# Mutational analysis of a nanobody designed against a Pcc1-like subunit

The target is the KEOPS complex Pcc1-like subunit from Haloferacaceae.

Target sequence: MYLSHPVRRMRDDPLDDEVAELRVEPADDDARAALETRVESLGGSLERELRFGGVVVSLAESAVTDLCELDGIERIETVDTLGY

Starting nanobody, numbered sequentially: QVQLVESVGGLVQPGDSLRLSCAASGPKVPILTMAWFRQVPGKEREFVSHILGRSSTEYADSVEGRFTISRDSAKRTVYLQMNTLAPEDTAAYYCAASTRVLRRSRINENNFSWGQGTLVTVSS

All structures and effects on binding described here are computational predictions, not measurements.

## Round 1: L52Y

Under the L52Y variant, interaction with the target is predicted to be disfavoured. In binder CDR2, L52 only grazes target E18 and V19. Tyrosine rests against V19, but binder V101 loses contact with target G44, suggesting that the ring displaces another part of the interface.

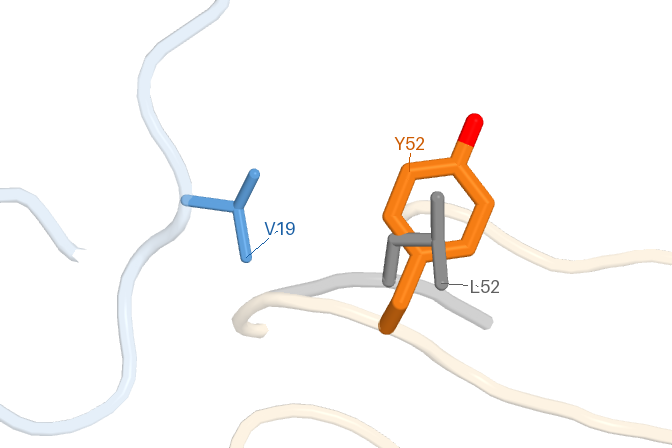
L52Y beside target V19, with the old side chain gray, the new one orange and target residues blue. Each close-up shows one of several predicted models, with close polar atoms joined by dashes; the text goes by what most predictions agree on, which may be fewer bonds.

## Round 2: R106Y

R106Y in the binder, compared with the running best, produces about equivalent predicted binding. This CDR3 arginine lightly brushes target E40 and S45. Tyrosine finds no lasting contact, and binder R103 loses its hydrogen bond to target S58. The starting design is retained.

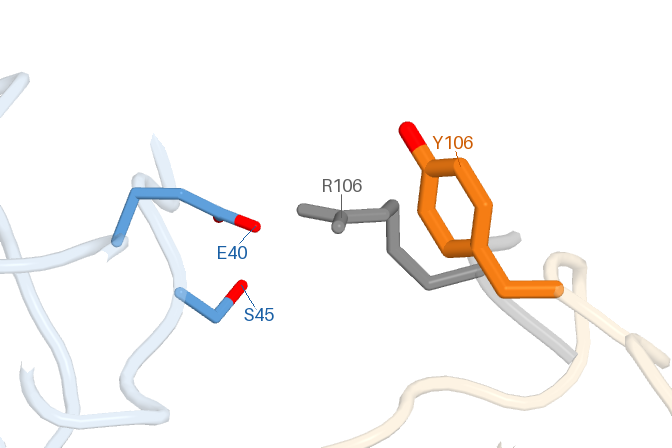
R106Y with target E40 and S45.

## Round 3: L52T, G53Y, R54K

Together, L52T, G53Y and R54K appear to impair modelled binding severely, and the variant cannot be placed reliably. Binder R54 normally lies against target L15, D17 and E18, with a salt bridge to D17. Lysine keeps the charge but has less reach, while tyrosine may crowd the space beside binder G53. The individual effects are unresolved.

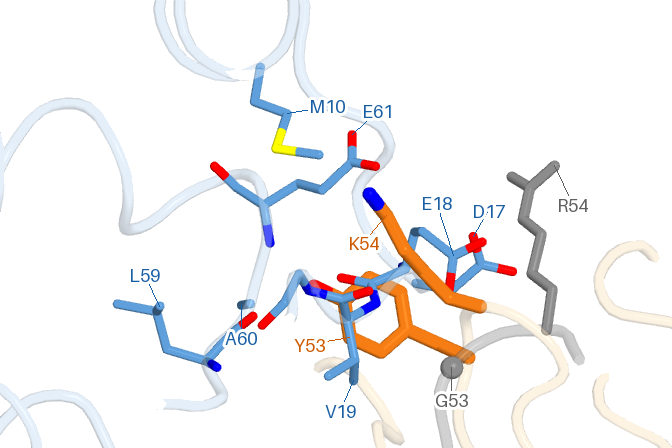
R54K and G53Y overlaid on the earlier pose, with target residues including D17, E18 and V19.

## Round 4: P30T, L32V, R106E

With P30T, L32V and R106E, interaction is predicted to be disfavoured. In CDR1, threonine shifts contact from target D16 to D17, while the shorter valine keeps target V19 and A60 but loses D17. Binder R71 gains contact with D17, and binder E106 only skims target S45. Binder R103 loses its salt bridge to target E21 and its packing against E47, possibly because a new negative charge disturbs this acidic region.

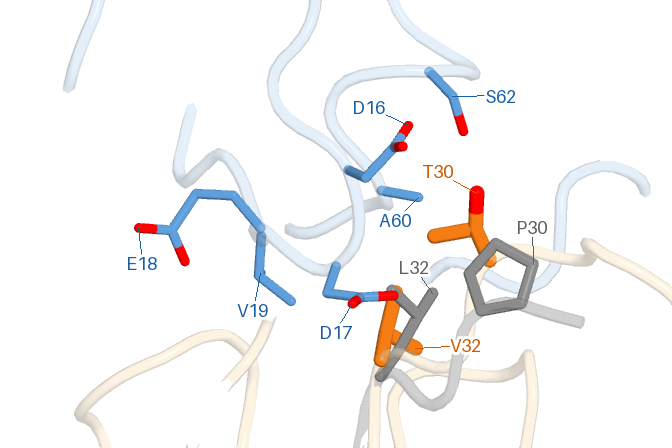
L32V and P30T with target residues including D16, D17, V19 and A60.

## Round 5: I31H, G53A, R103K

I31H, G53A and R103K produce much looser predicted binding than the running best, with no dependable binding mode. Binder I31 and G53 make only marginal contact, whereas R103 in CDR3 forms salt bridges with target E21 and E47 and a hydrogen bond with S58. Lysine may not span these partners as arginine's broad guanidinium group does, although the other mutations could contribute.

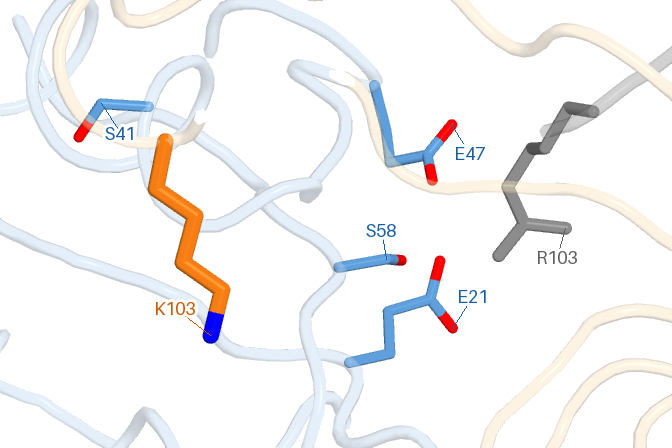
R103K overlaid on the earlier pose, with target E21, S41, E47 and S58.

## Round 6: V101Y

V101Y appears to impair modelled binding greatly. This CDR3 valine nestles among target V19, G44, S45, S58 and L59, and its backbone hydrogen-bonds to that of target G43. With tyrosine the complex becomes uncertain, which suggests that the site is too confined for the ring.

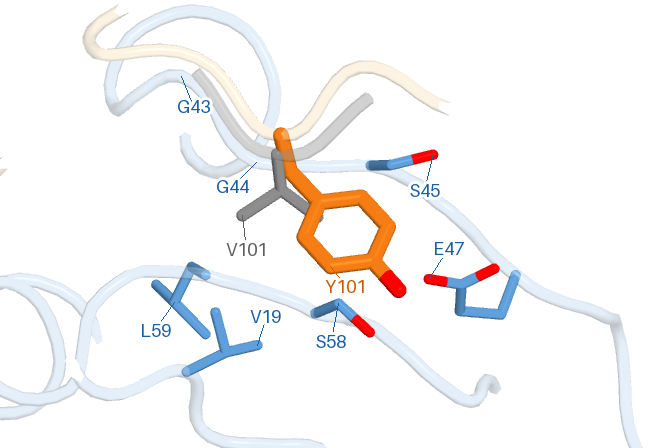
V101Y with target residues including V19, G43, G44, S45 and S58.

## Round 7: P30R, L52W, R103P

Under the P30R, L52W and R103P variant, interaction is expected to be strongly disfavoured, and no reliable complex emerges. Proline cannot replace the salt bridges of binder R103 and may distort CDR3. Added bulk at binder position 52, or replacing P30 beside target D16, may also matter.

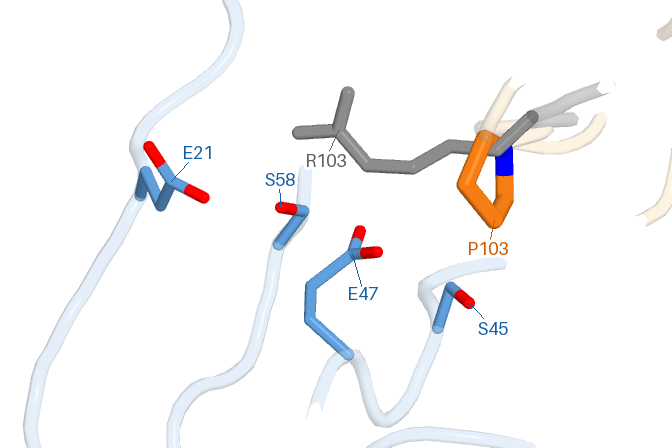
R103P with target E21, S45, E47 and S58.

## Round 8: P30N

P30N produces tighter predicted binding and becomes the running best. The CDR1 proline rests against target D16, whereas asparagine lies against D17 and hydrogen-bonds to its backbone and to target S62. These polar contacts apparently outweigh the loss of binder L32's contact with D17 and binder R103's hydrogen bond to target S58.

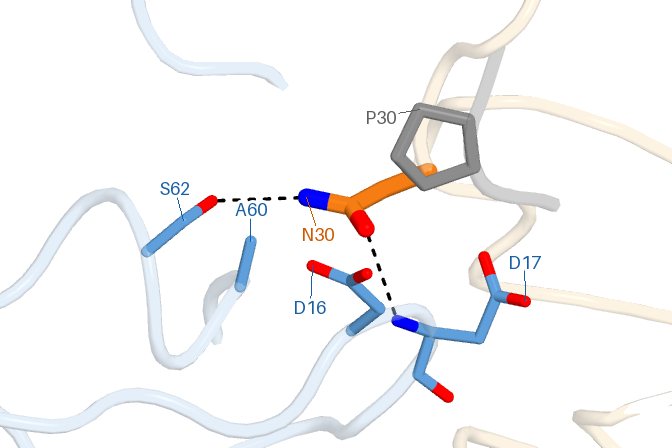
P30N with target D16, D17, A60 and S62.

## Round 9: E58N, L102Q, I107L

E58N, L102Q and I107L appear to improve modelled binding, and all are carried forward with P30N. Binder positions 58 (CDR2), 102 and 107 (CDR3) make no persistent target contact before or after, so the contacts do not explain the gain. Removing a negative charge might suit this acidic target, but no mutation is tested alone.

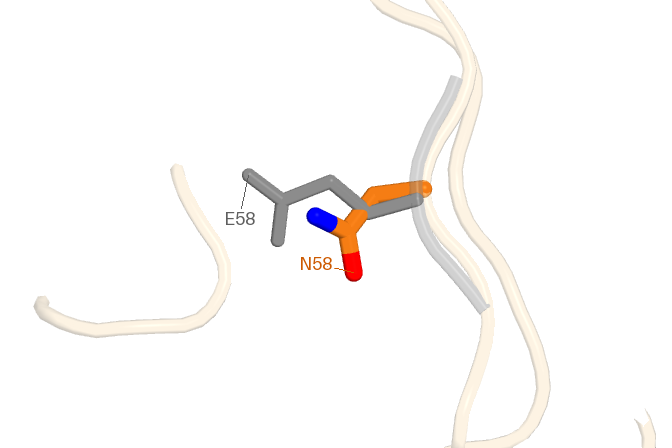
E58N, with no target residue near enough to draw.

## Round 10: L52A, G53D, R54I

With L52A, G53D and R54I, interaction is predicted to be strongly disfavoured, leaving the binder's placement uncertain. In the running best, binder R54 hydrogen-bonds to the target D16 backbone and engages E18 through packing and a backbone hydrogen bond. Isoleucine has no side-chain donor, and binder D53 would bring negative charge near target D17 and E18. Either could contribute, as could shortening L52.

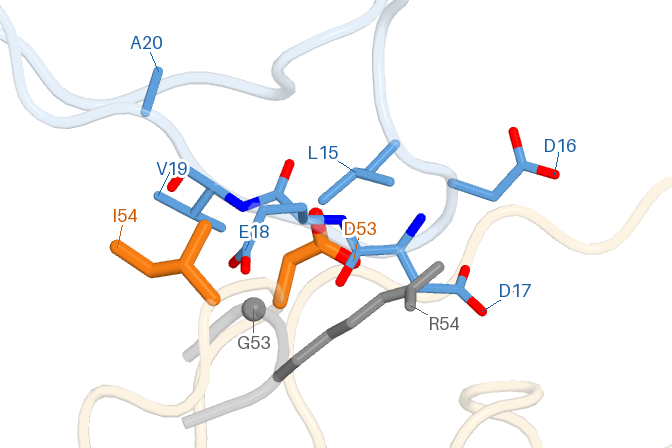
R54I and G53D overlaid on the earlier pose, with target L15 through A20.

## Round 11: L32V, R100H, R106K

L32V, R100H and R106K produce looser predicted binding than the running best. Valine preserves contact with target V19 and A60. In CDR3, H100 still meets target G43 but loses arginine's salt bridge to E40 and hydrogen bond to its backbone. Binder R106 by now hydrogen-bonds to the backbone of target L46 and E47, which lysine fails to do. These polar losses plausibly explain the decline.

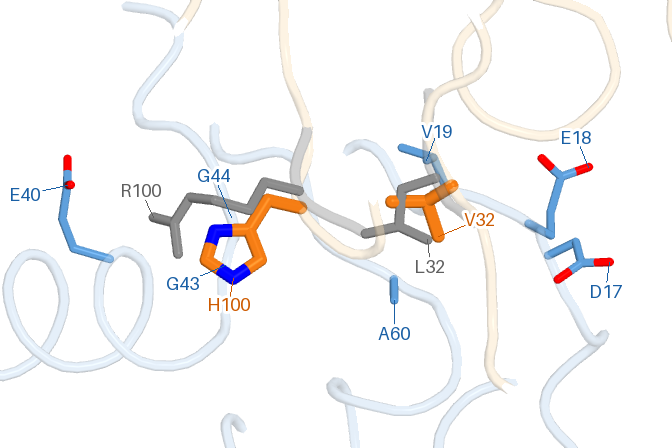
L32V and R100H with target residues including V19, E40, G43 and A60.

## Round 12: L32F, R100K, R106G

L32F, R100K and R106G appear to impair modelled binding sharply, without a trustworthy docked structure. Phenylalanine may be too large beside target V19 and A60, lysine may engage target E40 less well, and glycine removes the side chain reaching target L46 and E47. Their contributions cannot be separated.

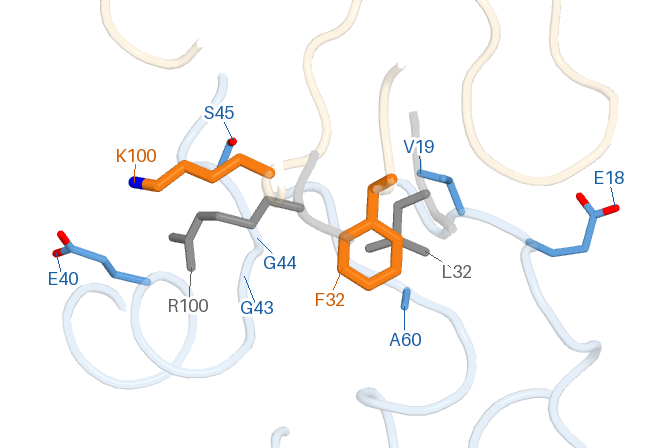
L32F and R100K with target residues including V19, E40, G43 and A60.

## Round 13: R106Y

Under the R106Y variant, interaction is predicted to be favoured, and it becomes the running best. Tyrosine replaces arginine's bonds to the target L46 and E47 backbone with both packing and hydrogen bonds at S45 and E47, as befits a ring bearing a hydroxyl. The same mutation is neutral in round 2, so its benefit seems to depend on mutations retained since.

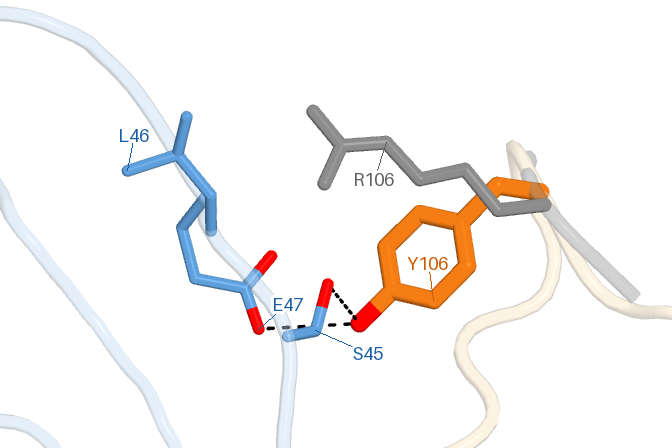
R106Y with target S45, L46 and E47.

## Round 14: Y106L

Y106L, compared with the running best, produces looser predicted binding. Leucine maintains neither the hydrogen bonds nor the packing with target S45 and E47, suggesting that hydrophobicity cannot substitute for tyrosine's reach and polarity.

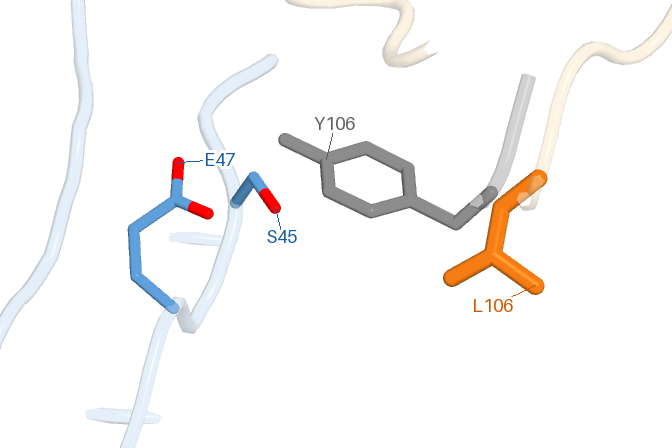
Y106L with target S45 and E47.

## Round 15: L52H

L52H appears to impair modelled binding greatly. Leucine grazes target E18 and V19, and histidine only V19. The larger changes lie elsewhere: binder R54 and S73 lose hydrogen bonds to target D16 and D17, respectively, and binder R103 loses its salt bridge to target E21. As with L52Y, the ring may unsettle the surrounding interface.

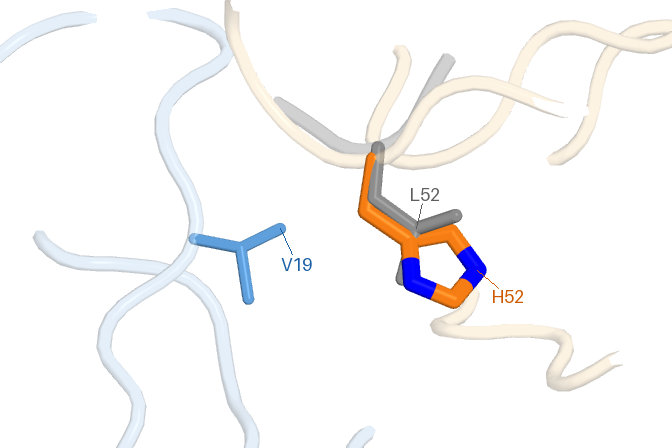
L52H with target V19.

## Round 16: N30Y

Under the N30Y variant, interaction is expected to be strongly disfavoured, and the complex is no longer modelled with confidence. Tyrosine is probably too large to reproduce the compact amide's hydrogen bonds to the target D17 backbone and S62.

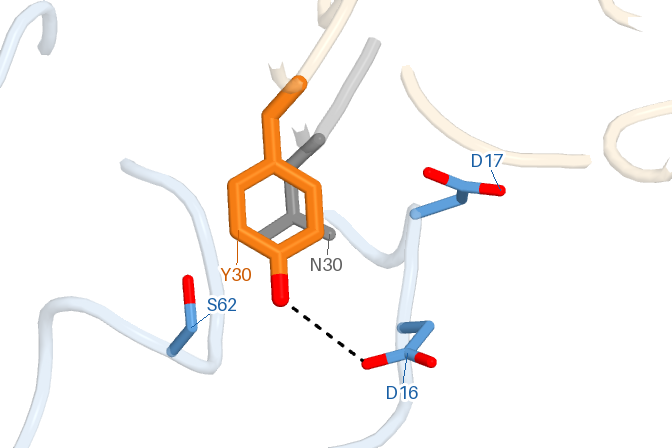
N30Y with target D16, D17 and S62.

## What the target wants from a binder

The overall best design, from round 13, carries P30N, E58N, L102Q, R106Y and I107L. Its predicted binding is far better than that of the starting nanobody, and its interface is modelled with confidence.

Final sequence: QVQLVESVGGLVQPGDSLRLSCAASGPKVNILTMAWFRQVPGKEREFVSHILGRSSTNYADSVEGRFTISRDSAKRTVYLQMNTLAPEDTAAYYCAASTRVQRRSYLNENNFSWGQGTLVTVSS

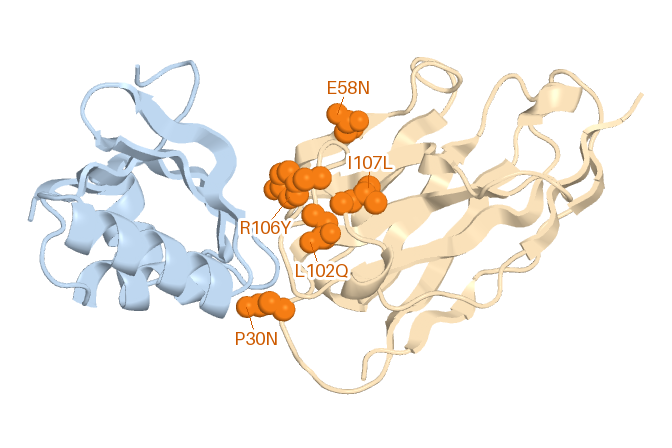
The final complex, with the target pale blue, the binder pale orange and side chains that differ from the start as orange spheres.

The predictions favour hydrogen-bond donors and arginines facing the target's acidic surface. Binder N30, the I31 backbone, R54 and framework R71 and S73 hold the target's D16–E18 loop. In CDR3, R100 pairs with target E40, and R103 with target E21 and E47. Modest aliphatic side chains, binder L32 and V101, cover the area around target V19. Tyrosine at binder position 106 suits target S45 and E47, provided the other retained mutations are present.

The predictions argue against tyrosine at binder positions 30 and 101, tyrosine or histidine in place of L52, and leucine at 106. They also favour keeping binder L32, G53, R54, R100 and R103, without swapping those arginines even for lysine, although that evidence comes only from combined mutations.